# Mutational analysis of a nanobody designed against a putative hydrogenase regulator

The target is a putative iron-only hydrogenase system regulator from Bacillota, or possibly one domain of it: METRVAIIGIIVEDVDSVEKLNGILHNYGRYIIGRMGIPYREKGINIISLAVDAPQDIISALSGKLGRLPGVSTKAVYSKSKDKAENGGSDEKTDR

The starting binder is a nanobody (VHH): QVQLQESGGGLVQPGGSLRLSCAASGDTSSIRRVGWYRQAPGHQRELVAVKKSRVPPEYTESVKGRFTISRDNARKMVYLQMNSLKPEDTAVYYCNAAAITLRGNTLYREDYWGQGTQVTVSS

In silico complex, binder last:
Amino acid sequence: METRVAIIGIIVEDVDSVEKLNGILHNYGRYIIGRMGIPYREKGINIISLAVDAPQDIISALSGKLGRLPGVSTKAVYSKSKDKAENGGSDEKTDR
Amino acid sequence: QVQLQESGGGLVQPGGSLRLSCAASGDTSSIRRVGWYRQAPGHQRELVAVKKSRVPPEYTESVKGRFTISRDNARKMVYLQMNSLKPEDTAVYYCNAAAITLRGNTLYREDYWGQGTQVTVSS
């Protein structure tokens, strides 16, 4: 199946979400090709950057599950490499 | 490394008031959640009140309207004002603080606990 490479930026501000966040990341471990964490104590936030290679629906599900946790924000940035199938109707939507 | 020390517990009559204090020392800059828990004999430790940055405090139902948590960041203090005390409030009260730490690109929750202070509401 077609896959995409993306970076998912994750901002974590709520200690109560850390255990659930780790559980979600564990369940998606096969798709994660790398991660980096940055603590930013001055602003009370912690940053996780994930590199993923997965089908689009998996990337969207992962980002969505993480972003629904209290005090967790996510944003995916996709590789510009062309792995997606051509489809004449789909280009009219905004980027994800 | 954070150390927490409670004070202000004691014996009080039903309907009375107490103010618990929790002094924090050490590196408190990463603390994003503070709270009070209690444990009565034969029961599990339960949450009483929690304060997280930039959100209203939350309380267990049995203490709403009677207890107030507050935090003084400048003095590194956490307080629990307890009014209209009832015999069922009798317990050891624990101060809690929580931080997020990073180890090997994984986030961990770290909790710090005080040693507890006894509150006894005489019947």

Residues are numbered sequentially along each chain, without an antibody numbering scheme. The target site includes a helical stretch (Val15, Asp16, Val18, Asn22) beside the acidic Asp14, strands bearing Val12, Arg35 to Pro39 and Gly44 to Ile48, and a loop carrying Arg41. The binder's CDR3 lies across the helix and strands, while CDR1 and CDR2 contribute charged side chains.

Every structure and binding outcome here comes from computation rather than experiment. Each trial mutates the best design so far, called the reference, and is compared with it.

## Trial 1. Positions 32 and 102

Mutating arginine 32 to tyrosine in CDR1 and leucine 102 to tryptophan in CDR3 gives impaired binding in the model. Tyr32 packs against target Val15 and Gly44 but lacks the arginine's hydrogen bond to the target Arg41 backbone. Trp102 keeps target Gly37 and Pro39, trading Ile38 for packing and a hydrogen bond with Asn46. Either aromatic could be responsible, and neither is kept.

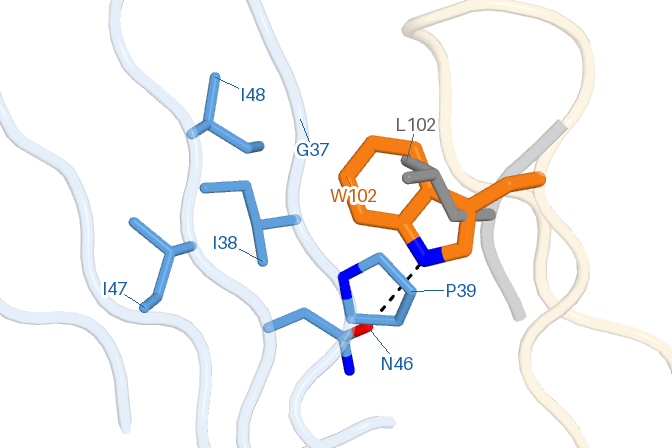
Leucine 102 to tryptophan beside target Gly37, Ile38, Pro39 and Asn46, with the old side chain gray, the new one orange and target residues blue. In every panel, a dashed line is a polar contact in that particular model; the description keeps to bonds found in a majority of the models.

## Trial 2. Position 100

With isoleucine 100 to methionine in CDR3, predicted binding comes out stronger than for the reference. Methionine retains target Val15, Val18 and Asn46 and extends to Val12 and Glu13, while binder Leu107 and Arg109 settle against target Val18. A flexible, unbranched, nonpolar chain probably fits this largely hydrophobic patch better than a β-branched one. This design becomes the reference.

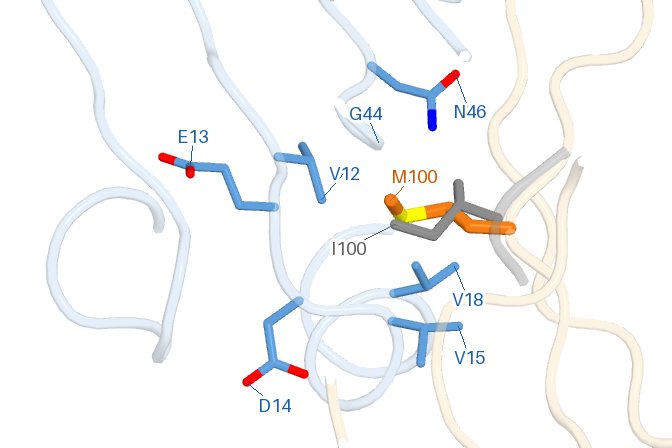
Isoleucine 100 to methionine among target Val12, Glu13, Val15, Val18 and Asn46.

## Trial 3. Positions 105, 107 and 108

Three CDR3 mutations, asparagine 105 to glutamate, leucine 107 to tyrosine and tyrosine 108 to asparagine, are predicted to weaken binding greatly. Glu105 retains target Arg35 but loses Met36 and the hydrogen bond to the Gly37 backbone. Tyr107 leaves target Val12 and Val18, hydrogen-bonding instead to the backbone of Ile38 and Ile47; position 108 stays peripheral. The new bonds may not repay the lost packing, and the set is discarded.

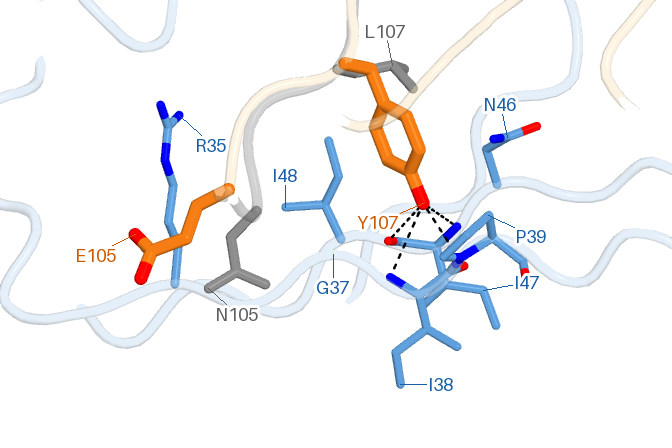
Leucine 107 to tyrosine and asparagine 105 to glutamate near target Arg35, Gly37, Ile38 and Asn46 to Ile48.

## Trial 4. Positions 29 and 54

Should serine 29 to leucine (CDR1) and arginine 54 to glycine (CDR2) be adopted, the target is expected to be held more tightly. Leu29 only grazes target Arg41 and Glu42, and Gly54 gives up a faint contact with target Lys43. The benefit may be indirect: binder Arg32 now forms a salt bridge with target Glu13 and hydrogen bonds to the backbone of Glu13 and Lys43, although some packing is lost elsewhere. Neither mutation can be credited alone, and both enter the reference.

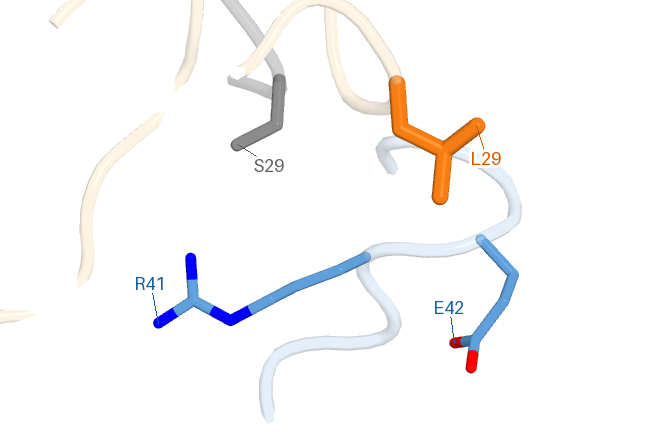
Serine 29 to leucine beside target Arg41 and Glu42.

## Trial 5. Position 109

For arginine 109 to valine in CDR3, the model reports impaired binding. Valine packs on target Val15 and Val18 but cannot maintain the salt bridge to Asp16, and binder Arg32 also loses its links to target Glu13 and Lys43. Added nonpolar contact seems a poor exchange for charge pairing here, so Arg109 stays.

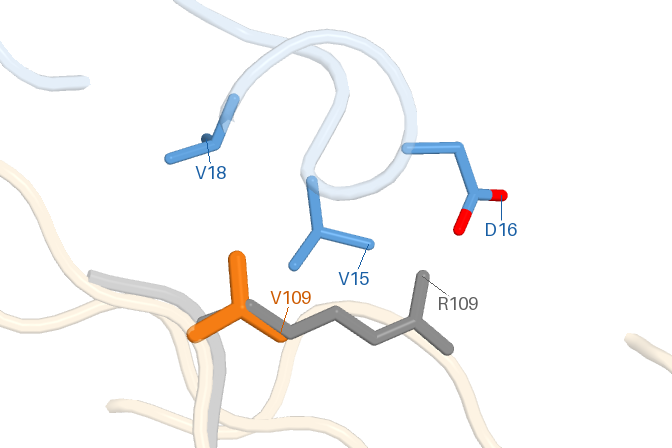
Arginine 109 to valine near target Val15, Asp16 and Val18.

## Trial 6. Positions 98 and 100

With alanine 98 to isoleucine and methionine 100 to isoleucine, both in CDR3, computed binding comes out far weaker. No reliable pose emerges, so the new contacts are unknown. Both original residues lie against target Val15. The reversion undoes the gain of trial 2, and extra bulk at 98 may crowd the helix. The reference stands.

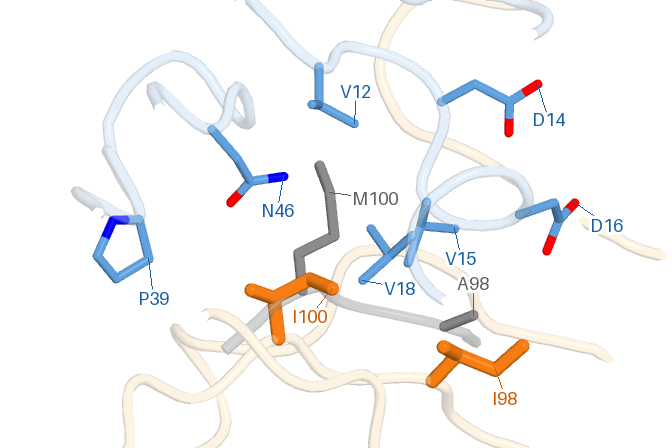
Methionine 100 to isoleucine and alanine 98 to isoleucine near target Val12, Val15, Asp16 and Val18.

## Trial 7. Position 102

A CDR3 truncation, leucine 102 to alanine, is predicted to weaken binding greatly. Leucine spans target Gly37, Ile38, Pro39 and Asn46, whereas alanine reaches only Pro39. A new hydrogen bond from binder Thr106 to target Arg35 does not compensate. As the only mutation, this suggests that covering the strand surface matters considerably, and Leu102 is retained.

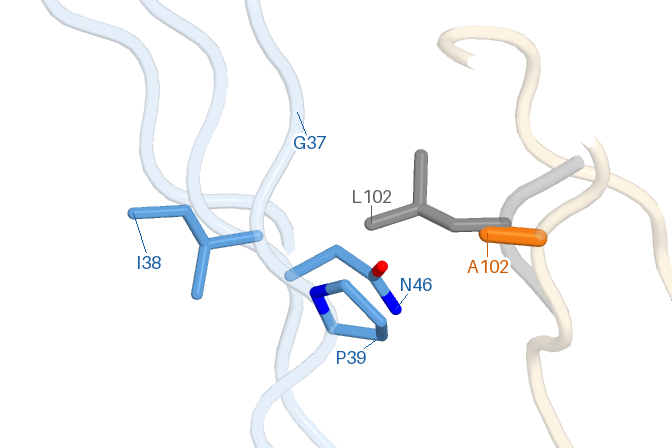
Leucine 102 to alanine against target Gly37, Ile38, Pro39 and Asn46.

## Trial 8. Position 29

Should leucine 29 to phenylalanine be adopted in CDR1, the target is predicted to be held about equally tightly. Both side chains merely brush target Arg41 and Glu42, which fits an edge position with room to spare. The reference keeps its leucine.

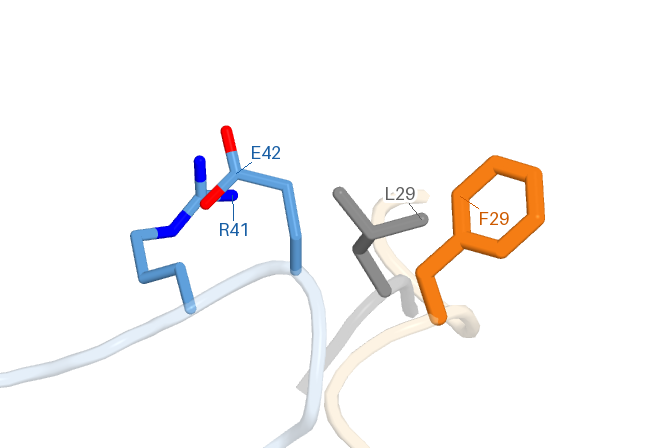
Leucine 29 to phenylalanine beside target Arg41 and Glu42.

## Trial 9. Positions 29 and 107

The model's result for leucine 29 to valine and leucine 107 to arginine is severely impaired binding. The complex cannot be placed with confidence. Leu107 ordinarily rests on target Val12, Val18, Asn46 and Ile48, where burying a charge would be costly. That makes arginine a likelier cause than the peripheral valine, though neither is isolated. Both are dropped.

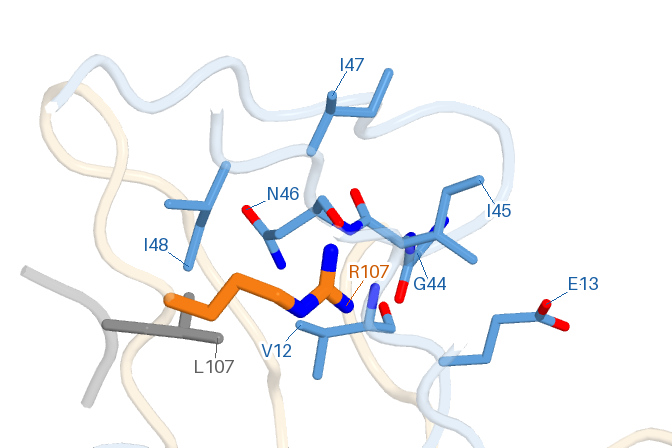
Leucine 107 to arginine, laid onto the earlier design's pose, near target Val12, Asn46 and Ile48.

## Trial 10. Positions 27 and 100

With aspartate 27 to glutamate in CDR1 and methionine 100 to arginine, predicted binding comes out far weaker than for the reference. Glu27 preserves the salt bridge to target Arg41. Arg100 keeps the methionine's packing and adds hydrogen bonds to target Asn46 and the backbone of Val12, Glu13 and Gly44, but binder Arg32 loses its hold on target Glu13. Arg100 may compete with Arg32 while paying to shed water. The pair is not kept.

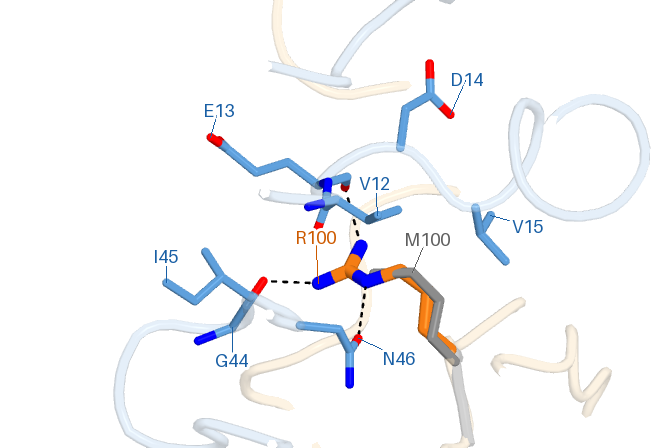
Methionine 100 to arginine among target Val12, Glu13, Val15, Gly44 and Asn46.

## Trial 11. Positions 30, 105 and 108

Serine 30 to proline in CDR1, with asparagine 105 to isoleucine and tyrosine 108 to leucine in CDR3, is predicted to weaken binding. Pro30 gains packing on target Glu42 and Lys43, and Leu108 remains marginal. Ile105 still engages target Arg35 but loses Met36 and the Gly37 backbone bond. A nonpolar side chain plausibly suits this exposed strand backbone less well than an amide. The reference is unchanged.

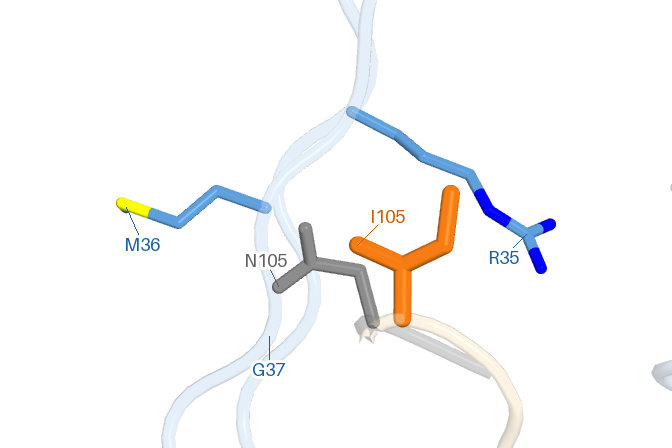
Asparagine 105 to isoleucine beside target Arg35, Met36 and Gly37.

## Trial 12. Positions 27, 99 and 101

Should aspartate 27 to serine, alanine 99 to valine and threonine 101 to valine be adopted, the target is expected to be held more tightly. The contacts do not explain this. Ser27 abandons the salt bridge to target Arg41, Val99 only skims target Val15, and Val101 has no lasting contact. The valines might favor an extended CDR3 conformation, but this is conjecture. All three enter the reference.

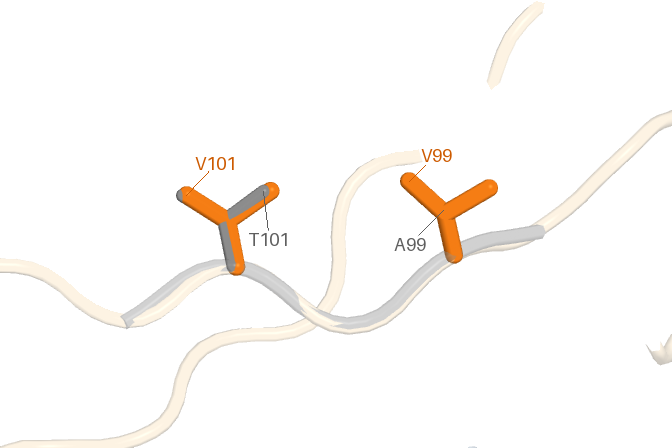
Alanine 99 to valine and threonine 101 to valine, with no target residue close enough to be drawn.

## Trial 13. Position 109

For arginine 109 to glycine, the model reports impaired binding. The salt bridge to target Asp16 disappears, and packing on Val15 dwindles to a graze. Valine and glycine both lack this bridge and both fare worse, which points to the charge pair as the arginine's main contribution. Arg109 remains.

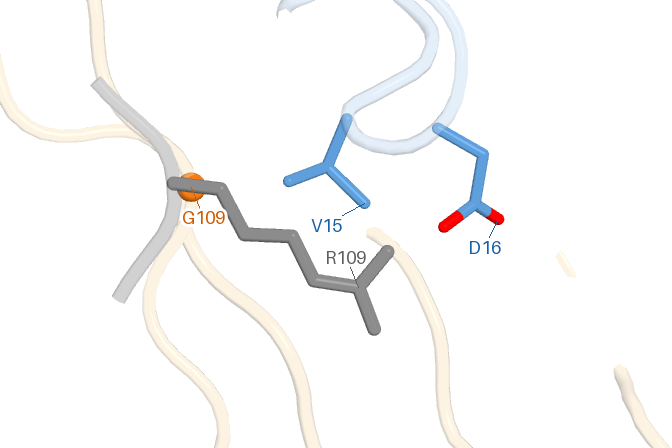
Arginine 109 to glycine near target Val15 and Asp16.

## Trial 14. Positions 52, 100 and 108

With lysine 52 to phenylalanine in CDR2, methionine 100 to phenylalanine and tyrosine 108 to leucine, computed binding comes out far weaker. The model finds no dependable arrangement. Phe52 cannot reproduce the lysine's salt bridges to target Asp14 and Asp16, and a rigid ring may not fit the methionine's space. The causes cannot be separated, and the set is discarded.

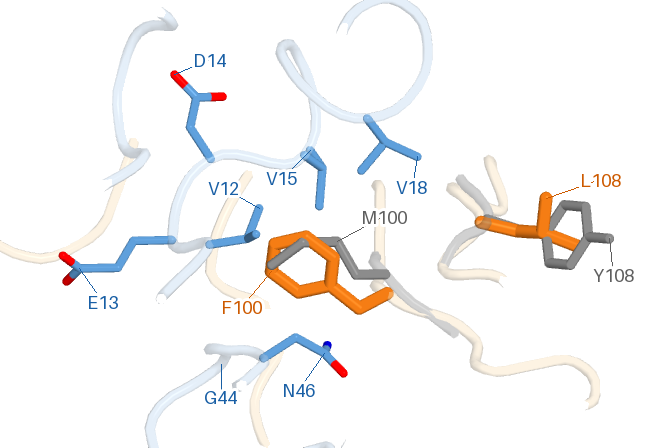
Methionine 100 to phenylalanine and tyrosine 108 to leucine, with target Val12, Glu13, Val15 and Val18.

## Trial 15. Positions 32, 99 and 108

Arginine 32 to tyrosine in CDR1, with valine 99 to methionine and tyrosine 108 to leucine in CDR3, is predicted to weaken binding greatly. Tyr32 packs on target Glu13 and Asp14 but forfeits the salt bridge, the backbone hydrogen bonds and the packing on Gly44 and Ile45. Binder positions 99 and 108 stay peripheral, so the arginine's removal is the likeliest cause. None is carried forward.

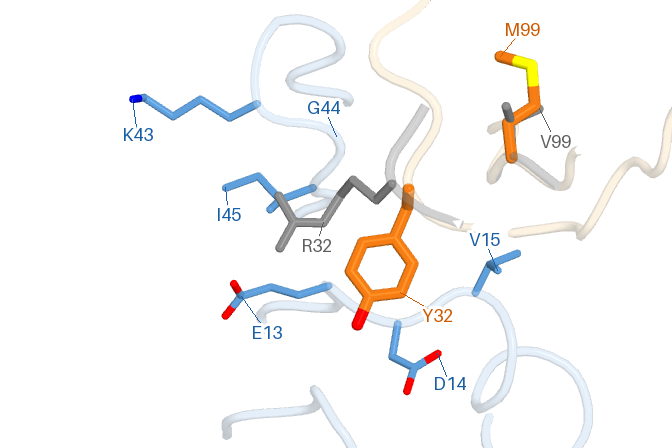
Arginine 32 to tyrosine and valine 99 to methionine near target Glu13, Asp14, Val15, Lys43 and Gly44.

## Trial 16. Positions 100 and 107

Should methionine 100 to isoleucine and leucine 107 to phenylalanine be adopted, the target is predicted to be held far more weakly. Ile100 withdraws from target Val12 and Glu13. Phe107 spreads over the target strands but, like tyrosine earlier, leaves Val12 and Val18. Binder Arg32 also loses its polar links. Broader coverage apparently cannot replace contact around target Val12, and the reference stands.

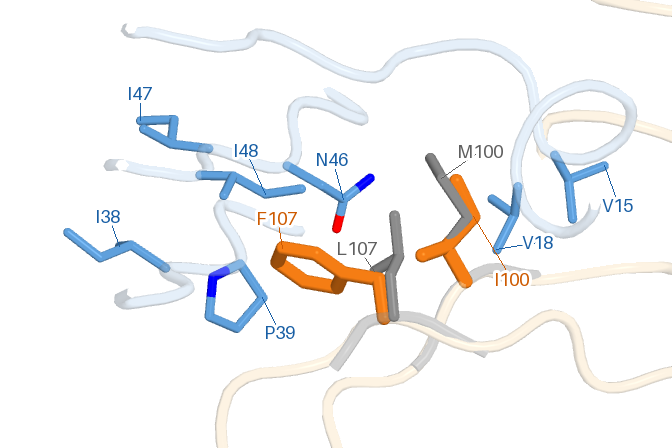
Leucine 107 to phenylalanine and methionine 100 to isoleucine near target Val15, Val18, Ile38, Asn46 and Ile48.

## Trial 17. Positions 102, 106 and 109

The model's result for leucine 102 to isoleucine, threonine 106 to serine and arginine 109 to lysine is severely impaired binding. Ile102 misses target Ile38, Ser106 remains at the margin, and Lys109, despite its charge, makes no salt bridge to target Asp16. Side-chain geometry seems to matter even in these conservative exchanges, though their shares are unknown. None is retained.

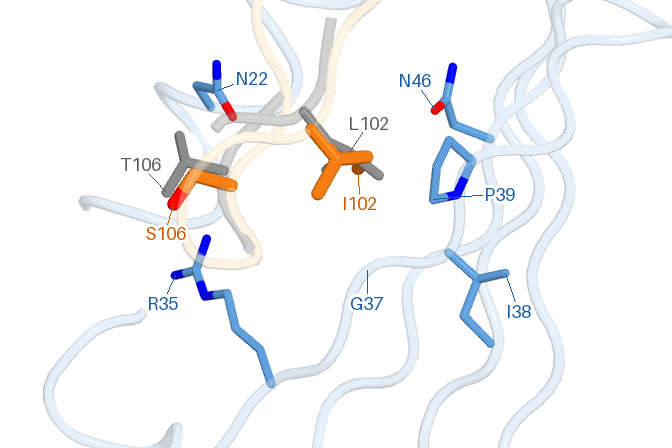
Leucine 102 to isoleucine and threonine 106 to serine near target Asn22, Arg35, Ile38 and Pro39.

## Trial 18. Positions 32, 100 and 101

With arginine 32 to glutamine, methionine 100 to isoleucine and valine 101 to threonine, predicted binding comes out far weaker. Gln32 hydrogen-bonds to the backbone of target Val15 and Gly44 but cannot form a salt bridge with Glu13. Ile100 again falls short of target Val12 and Glu13, and Thr101 makes no steady contact. Losing Glu13 from both positions probably contributes, and the reference is kept.

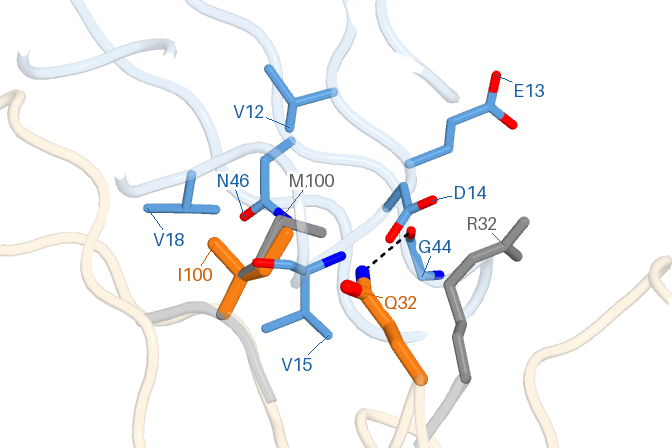
Methionine 100 to isoleucine and arginine 32 to glutamine near target Val12, Glu13, Val15 and Gly44.

## The resulting design and the target's preferences

The best design overall is that of trial 12: QVQLQESGGGLVQPGGSLRLSCAASGSTLSIRRVGWYRQAPGHQRELVAVKKSGVPPEYTESVKGRFTISRDNARKMVYLQMNSLKPEDTAVYYCNAAVMVLRGNTLYREDYWGQGTQVTVSS

It carries Ser27, Leu29, Gly54, Val99, Met100 and Val101. Its predicted binding is far better than that of the starting design, and its interface is modelled with confidence.

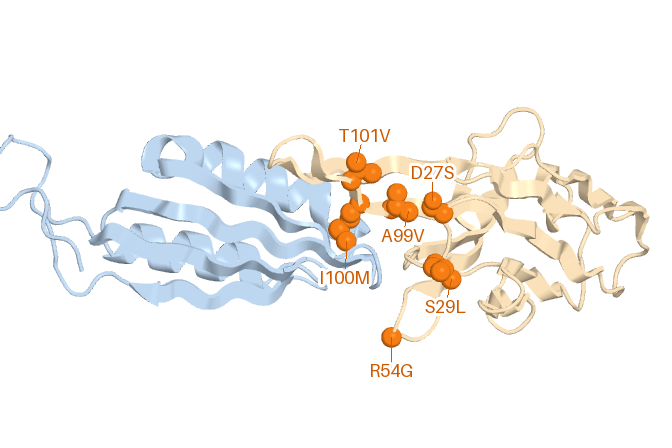
The whole final complex, with the target pale blue, the binder pale orange and the side chains that differ from the start as orange spheres.

The predictions favor a nonpolar CDR3 core: flexible methionine at 100 reaching target Val12 and Glu13, leucine at 102 covering Gly37 to Pro39, and leucine at 107 against Val12, Val18 and Ile48. Beside these, the small, polar Asn105 bonds to the target's strand backbone.

They also favor positive charge facing the target's acidic residues: binder Arg32 at Glu13, Lys52 at Asp14 and Asp16, and Arg33 and Arg109 at Asp16. Single mutations support the choices at 100, 102 and 109; the rest are inferred from combined mutations or, for Arg33, contacts alone. At the rim, binder position 29 accepts leucine or phenylalanine, and the salt bridge to target Arg41 appears dispensable.

The predictions disfavor truncating Leu102, returning to isoleucine at 100 and removing the basic side chains. Designs with aromatic or charged residues at 100 or 107 also fare poorly, even when they add hydrogen bonds or cover more of the target.